# Nanobody design review: a Phytohabitans nitroreductase

The target was a protein from Phytohabitans annotated as a nitroreductase, and the sequence used may be one domain of it. The site lay across several β-strands and their adjoining loops, a surface rich in arginine that also displayed proline, tyrosine and isoleucine.

Target sequence: MASGDGSGRHTALVDRLVLTALRTPVLNAVLDHGLCQLRYRGRRTGRPVALPVQYARHGADVVVYVGAAAGKSWWRNFATPYPVEVEVRGERYTGIGRLVRAGTPDRARISDIYRGQHPRARFVDTDPFVHIALRPERGRQA

Starting binder, a 112-residue nanobody (VHH): EVQLVESGGGLVQAGGSLRLSCVASGITISDNIMAWYRQPPGNERDWVATIWGDEINYADSVKGRFTVSRDNAKNTLYLQMNSLEPEDTATYYCWDQDNKIWGQGTLVTVSS

A model of the two together, with the target as the first chain:
């Protein structure tokens, strides 16, 4: 392999493909704003849980729609406000998650936050949202 | 060393009261989301209560009987347990959600 070699050309091609992928609207949305991990202790077990979810964020509000909720159990951990961590792109944010069911006062606001970043989302009344109020960032230098 | 140390557990008759303390060292807990869990003998760790700022939430099984409070000057979290029942027998653990650390636990035994 000479110094302007095929290894360099293969690497450059791969680098261009990666940069193109990061610039595509679909991949950029997924990498930037579409997915996070929820991390919490199981309410009845005390064991760590890590759950990938699609989310939306407005300020300190993180919102997750629980699609097909009847077939899932994880959201029941938030039937009473409950500690949770949101991990996005390696950054972790701590907060309190709670259910937002149809017919509750906050449902419209929470659904609007989600639809603002997922404009094609469709919601079913029997499916709740989980709303996570993130604690304000502060140093631990005290 | 960062740690949480629970104390105040012991043997008490049903209907009695105990106050548990969780003293933090090496970290400041005043703005943290803090919680109490309990592990009955032979069982898993159940959530009891959470405090964040002025917001306090309790498991249904303890509402009206247990009260969480925090003394920021002493860097200490409390669990006041009243009207204790044999079903409250467990090792009680303090949890710091922000730092993801447990205390060592303190045993509460409620006799009939």
């Amino acid at each position: 392999m000479a110094s302007g070699d095929g290894s360099g050309r293969h690497t450059a091609l791969v680098d261009r493909l990666v940069l193109t992928a990061l610039r595509t609207p679909v991949l950029n949305a997924v990498l930037d704003h579409g997915l996070c991990q929820l991390r919490y202790r199981g309410r009845r077990t005390g064991r760590p849980v890590a759950l990938p979810v699609q989310y939306a964020r407005h300020g300190a509000d993180v919102v997750v729609y629980v699609g097909a909720a009847a077939g899932k159990s994880w959201w029941r951990n938030f039937a009473t406000p409950y500690p949770v961590e949101v991990e996005v792109r390696g950054e972790r944010y701590t907060g309190i998650g709670r259910l937002v069911r149809a017919g509750t006062p906050d449902r419209a606001r929470i659904s609007d936050i989600y639809r603002g970043q997922h404009p094609r989302a469709r919601f079913v009344d029997t499916d709740p949202f989980v709303h996570i109020a993130l604690r304000p960032e502060r140093g631990r230098q005290a | 060393e960062v740690q949480l140390v629970e104390s105040g557990g012991g043997l008490v008759q049903a209907g009695g009261s105990l106050r548990l303390s969780c003293v933090a060292s090496g970290i400041t807990i005043s703005d943290n989301i803090m919680a109490w869990y309990r592990q009955p003998p032979g069982n898993e760790r159940d959530w009891v209560a959470t405090i964040w700022g002025d917001e306090i939430n309790y498991a249904d099984s303890v509402k009206g009987r247990f009260t969480v409070s925090r003394d920021n000057a002493k860097n200490t979290l409390y669990l006041q347990m009243n009207s204790l029942e044999p079903e409250d027998t467990a090792t009680y653990y303090c949890w710091d959600q922000d730092n993801k650390i447990w205390g060592q636990g303190t045993l509460v035994t409620v006799s009939s």

All structures and binding effects described here were computed, and none was measured. Residues are numbered sequentially along each chain, not by an antibody scheme.

In the starting model, the binder's framework lay against the target's R41–R47 segment and Y82, while its CDRs reached the target's T80–E85 stretch, G95, I96 and R135. Each variant was made from, and compared with, the parent sequence, meaning the best design up to that point.

## Around the target's P81 and P83

The first variant was I33→P/N99→G. In CDR1, I33 had rested against the target's P83, G95 and I96, while N99 in CDR3 had no lasting contact. Assessed against the parent sequence, its predicted binding was judged far worse. No reliable complex emerged, so there were no new contacts to read. Proline shortens the hydrophobic reach and restricts the backbone, and glycine loosens a loop, so either could have been responsible.

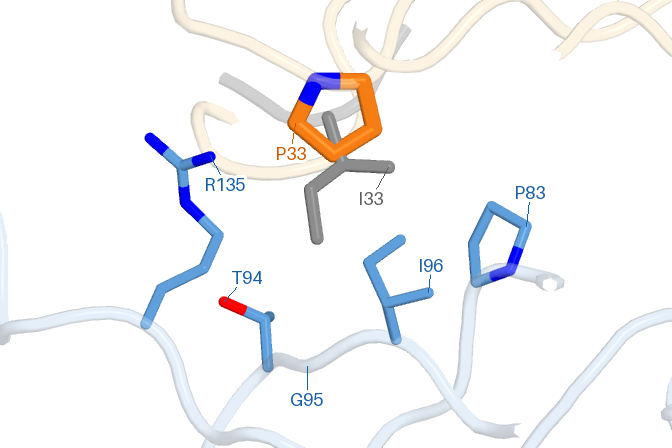
I33→P beside the target's P83, T94, G95, I96 and R135, with the old side chain gray, the new one orange and target residues blue, as in all the close-ups. In every panel, a dashed line is a polar contact in that particular model; the discussion ignores those that don't recur across predictions.

Q97→L replaced a CDR3 glutamine that had lain against the target's P83. In a word or two, the predicted result was much worse. The binder could not be placed with confidence. Leucine would ordinarily suit a proline neighbor, and the contacts did not explain the loss.

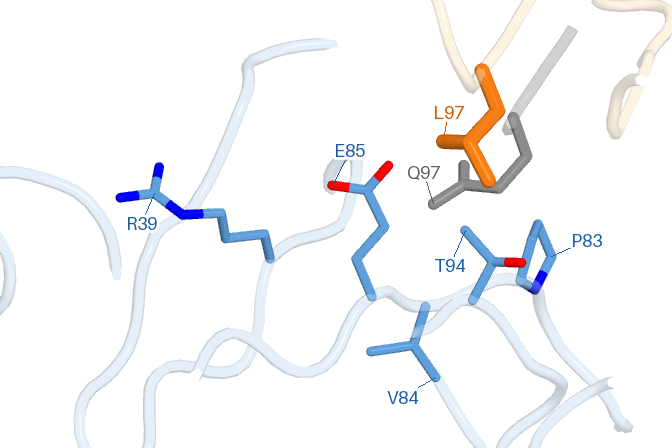
Q97→L with the target's R39, P83, V84, E85 and T94.

T28→D/N57→M paired a CDR1 threonine that made no persistent contact with a CDR2 asparagine that sat against the target's T80 and P81. With these changes, predicted binding was far down on the parent sequence, and the binding mode was uncertain. Methionine is longer than asparagine and lacks its hydrogen-bonding amide, which may have suited this loop poorly, though the added acid could not be excluded as a cause.

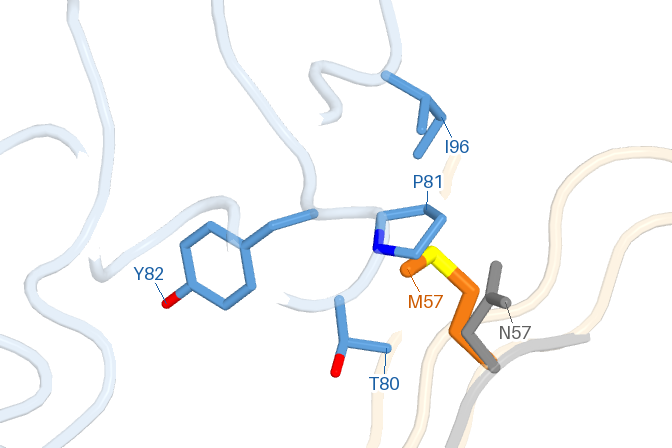
N57→M overlaid on the parent's pose, near the target's T80, P81, Y82 and I96.

E55→S/Y58→R altered two CDR2 residues at the rim, where E55 had grazed the target's P81 and Y58 its T80. Following these changes, the complex was predicted to be much less stable, with no dependable arrangement of the two chains. Removing an acid and adding an arginine made the binder more positive, plausibly a disadvantage against so many target arginines.

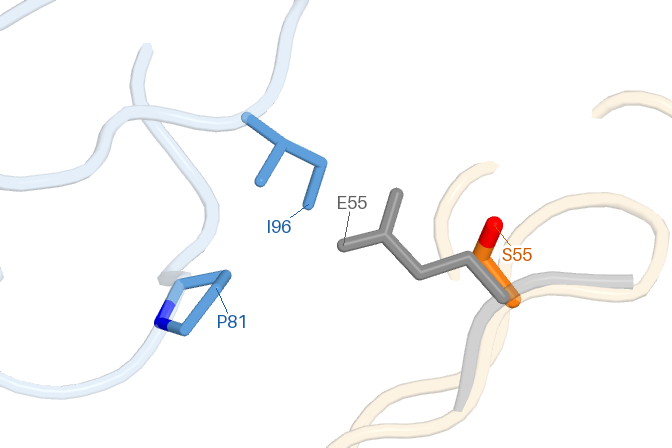
E55→S overlaid on the parent's pose, with the target's P81 and I96.

## CDR1, CDR3 and the target's arginines

W95→G/D98→E changed two CDR3 residues. W95 had lain against the target's R41, and D98 had both touched the target's R135 and formed a salt bridge with it. When the pair was applied, expected binding went down steeply, and no trustworthy complex was found. Glycine removed a broad ring of the kind that suits arginine's flat guanidinium group, while glutamate kept the charge but moved it outward. The two effects could not be separated.

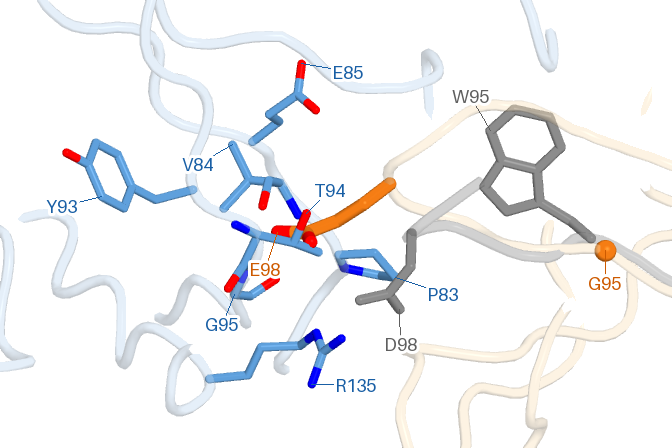
W95→G/D98→E overlaid on the parent's pose, among the target's P83, V84, E85, Y93, T94, G95 and R135.

N32→D changed a CDR1 asparagine that had only brushed the target's R135. Set against the parent sequence, its predicted binding was judged better, and it became the new parent. D32 made no consistent contact with the target in this model. The likeliest explanation was longer-range attraction, since aspartate added a negative charge near the target's R135 and R140 with almost no change in size.

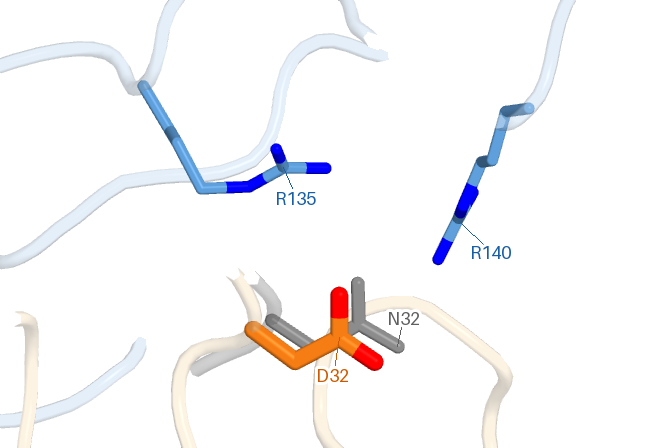
N32→D with the target's R135 and R140.

D98→G/N99→S replaced the CDR3 aspartate paired with the target's R135, along with its neighbor, which had no regular partner. The short verdict on predicted binding was far worse. The model offered no convincing placement. Glycine could not supply the salt bridge and may have made the loop more mobile, although the serine's share was unknown.

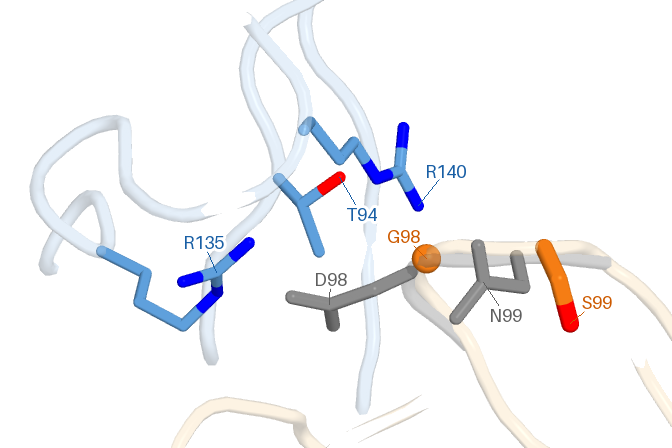
D98→G/N99→S overlaid on the parent's pose, near the target's T94, R135 and R140.

D31→Y/D98→A changed the same bridging aspartate together with D31 in CDR1, which had lightly touched the target's R135 and R138. Here computed binding was sharply down from the parent sequence, and the docking was unresolved. Two negative charges had been removed from beside an arginine cluster, which probably weakened the attraction, and the bulk of tyrosine may have added to the cost.

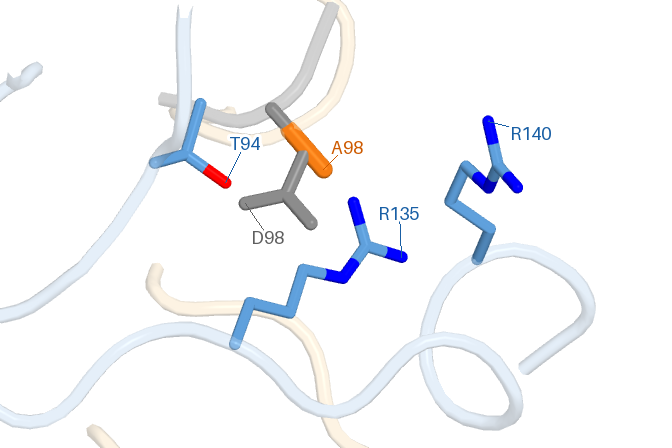
D98→A with the target's T94, R135 and R140.

## The target's P81–V84 stretch

N57→T/Q97→L was made on the parent carrying D32. In that model the binder's N57 rested on the target's P81, and its Q97 on the target's P83 and T94. After the two changes, the complex was predicted to be more stable, and both were carried forward.

T57 kept the contact with P81 and added a hydrogen bond to its backbone, while L97 touched V84 as well as P83 and T94. Elsewhere, the binder's I33 reached the target's T94, W52 reached L134, and D98 gained a hydrogen bond to T94. A short hydroxyl-bearing side chain seemed to suit the exposed backbone, and leucine the largely nonpolar patch. Yet Q97→L alone had been predicted to do far worse in the starting design, so any benefit from leucine apparently depended on T57, D32 or both.

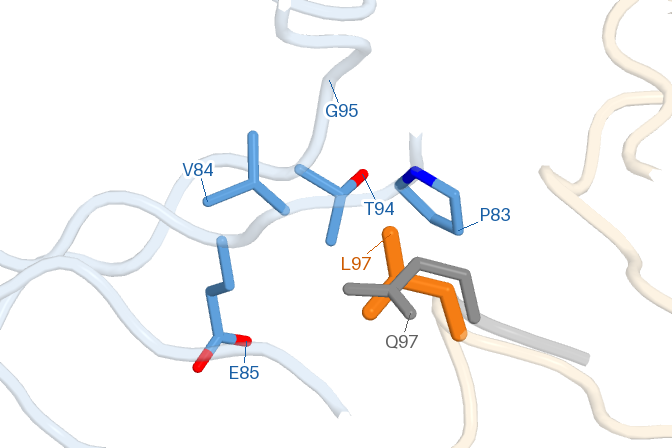
Q97→L with the target's P83, V84, E85, T94 and G95.

D32→N/T57→S revisited both D32, which in the current parent formed a salt bridge with the target's R135, and T57, with its hydrogen bond and contact at the target's P81. With both applied, binding was expected to drop heavily, and the binder found no well-supported position. Asparagine gave up the charge, consistent with the earlier result at 32. Serine kept the hydroxyl but lacked the methyl group that may have helped seat threonine, a contribution this pair could not isolate.

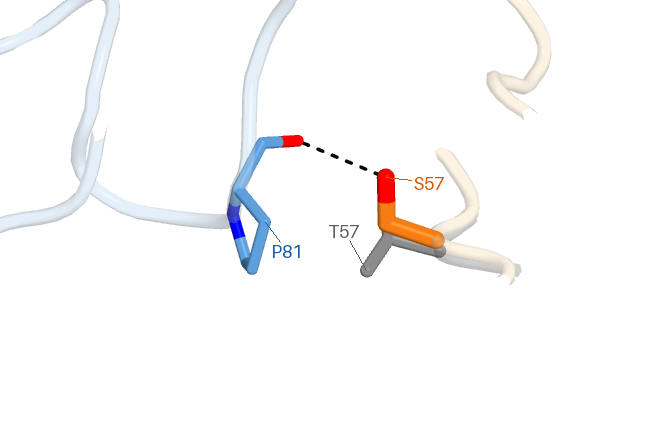
T57→S beside the target's P81.

## CDR2 and the target's T94–R135 side

E55→T/D98→E involved two of the binder's acids. E55 by now formed a salt bridge with the target's R98, while the binder's D98 touched the target's T94 and R135, hydrogen-bonding to the first and pairing with the charge of the second. Compared with the parent sequence, predicted binding was judged much worse, and the geometry of the complex was left in doubt. Threonine could not maintain the bridge at 55, and glutamate may have been too long to serve both partners at 98.

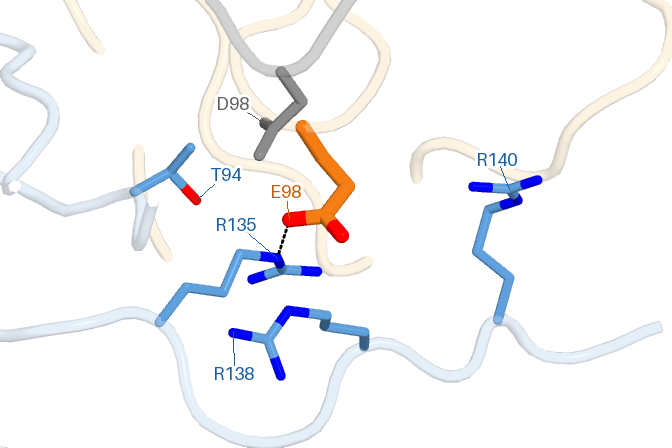
D98→E with the target's T94, R135, R138 and R140.

W52→F/E55→G changed that same CDR2 glutamate, paired with the target's R98, and a tryptophan that had spread across the target's I96, A133, L134 and R135. Put briefly, the prediction was far worse. No credible binding mode remained. A smaller ring would cover less of this surface, and glycine removed the charge, so both changes plausibly contributed.

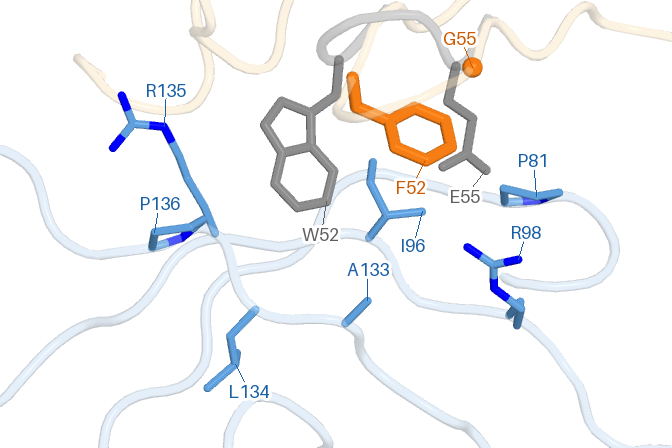
W52→F/E55→G overlaid on the parent's pose, with the target's P81, I96, R98, A133, L134, R135 and P136.

I33→V/N99→D shortened the CDR1 isoleucine lying over the target's T94, G95 and I96, and put an acid at a CDR3 position with no sustained contact. For this pair, modelled binding was well below that of the parent sequence, and the placement was unreliable. Valine may have left a gap against the strand, though every variant at 33 had also changed N99, which might have mattered for loop shape. Extra negative charge evidently did not guarantee a gain.

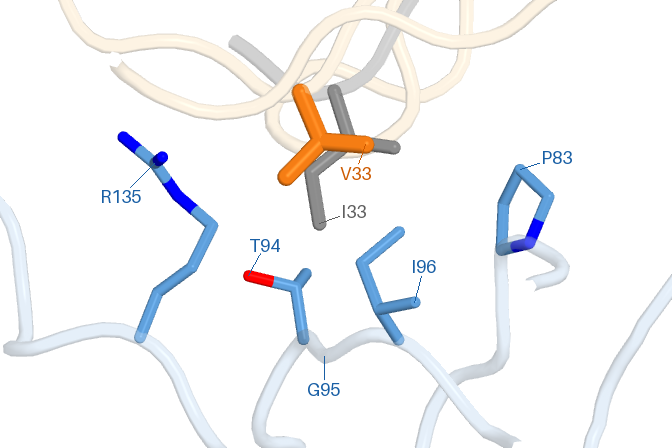
I33→V against the target's P83, T94, G95, I96 and R135.

D32→R reversed the charge of the CDR1 residue bridged to the target's R135. Following this change, the complex was computed to be far less stable, and no definite orientation was obtained. A long positive side chain facing the target's R135 and R138 would probably be repelled. Of the three residues tried at 32, the acid was the one the predictions preferred.

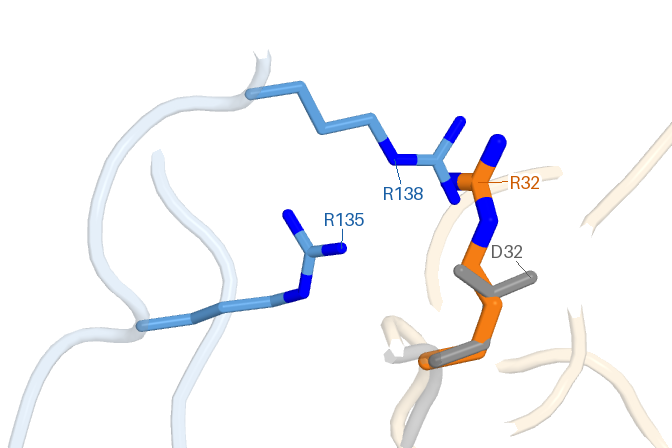
D32→R overlaid on the parent's pose, with the target's R135 and R138.

G53→D/D54→T changed two CDR2 residues, neither of which had held a contact with the target. When they were introduced, predicted binding went up, and both were kept. The new residues made no lasting contact either. The neighboring W52 gained the target's P81 and lost L134 and R135, while the binder's D98 no longer lay closely against R135 but retained the salt bridge. Net charge was unchanged, so the loop may have been reshaped, but the contacts gave no clear explanation.

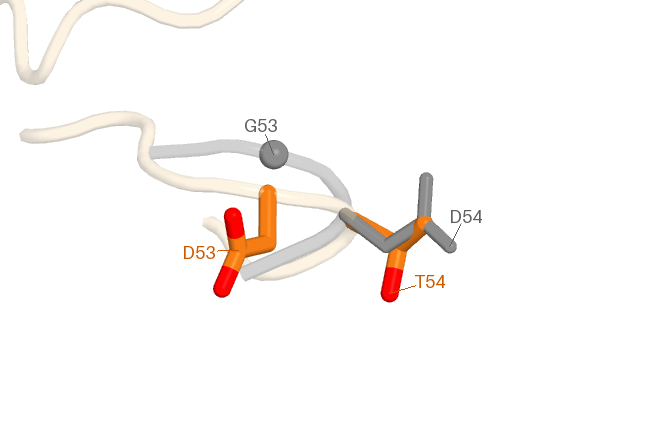
G53→D/D54→T, with no target residue near enough to be drawn.

## The whole interface

This variant was the best design overall. It carried N32→D/G53→D/D54→T/N57→T/Q97→L, was predicted to bind far better than the starting design, and had a confidently modelled interface.

Final sequence: EVQLVESGGGLVQAGGSLRLSCVASGITISDDIMAWYRQPPGNERDWVATIWDTEITYADSVKGRFTVSRDNAKNTLYLQMNSLEPEDTATYYCWDLDNKIWGQGTLVTVSS

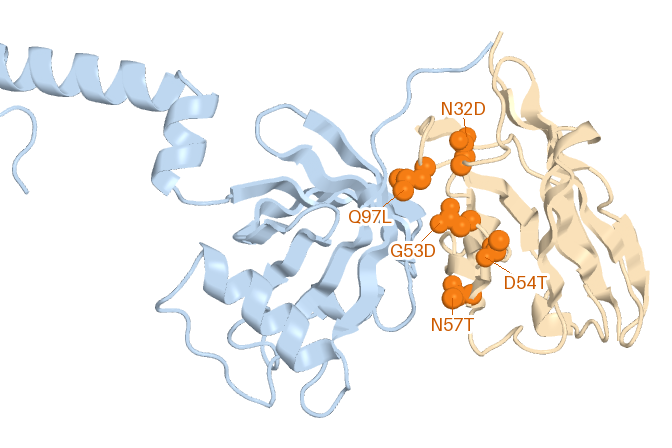
The final complex, with the target pale blue, the binder pale orange and the side chains that differ from the start shown as orange spheres.

The predictions favored nonpolar side chains over the target's P81, P83, V84 and T94–I96, supplied by the binder's I33, W52 and L97 with help from T50. They favored threonine at 57, hydrogen-bonded to the backbone of the target's P81, and leucine at 97 only in the company of T57 and D32. Near the target's R135 they favored short acids. The binder's D98 bridged to R135 and hydrogen-bonded to T94, and D31 made a hydrogen bond to R135 involving the backbone. Aspartate was also preferred at 32, although its salt bridge appeared only in some models and was not among the final contacts.

The rest of the interface relied on aromatic and charged partners. The binder's Y37, W95 and W102 lay against the target's R41, and W47 against R43 and Y82, with Y37 also hydrogen-bonding to Y82. The binder's R45 and W47 made backbone hydrogen bonds to the target's R43–G46 segment, while E44 paired with the target's R47 and K100 with its E85. Apart from W95, these residues were never varied, so their importance was inferred from the models alone.

The clearest thing to avoid was positive charge at binder position 32. The predictions also disfavored every variant that replaced D98 or E55 or shrank I33, W52, T57 or W95, although each of those changes came paired with another. What they favored was an acidic face toward the target's R135, full-sized hydrophobic residues over its strands, and aromatic rings against R41.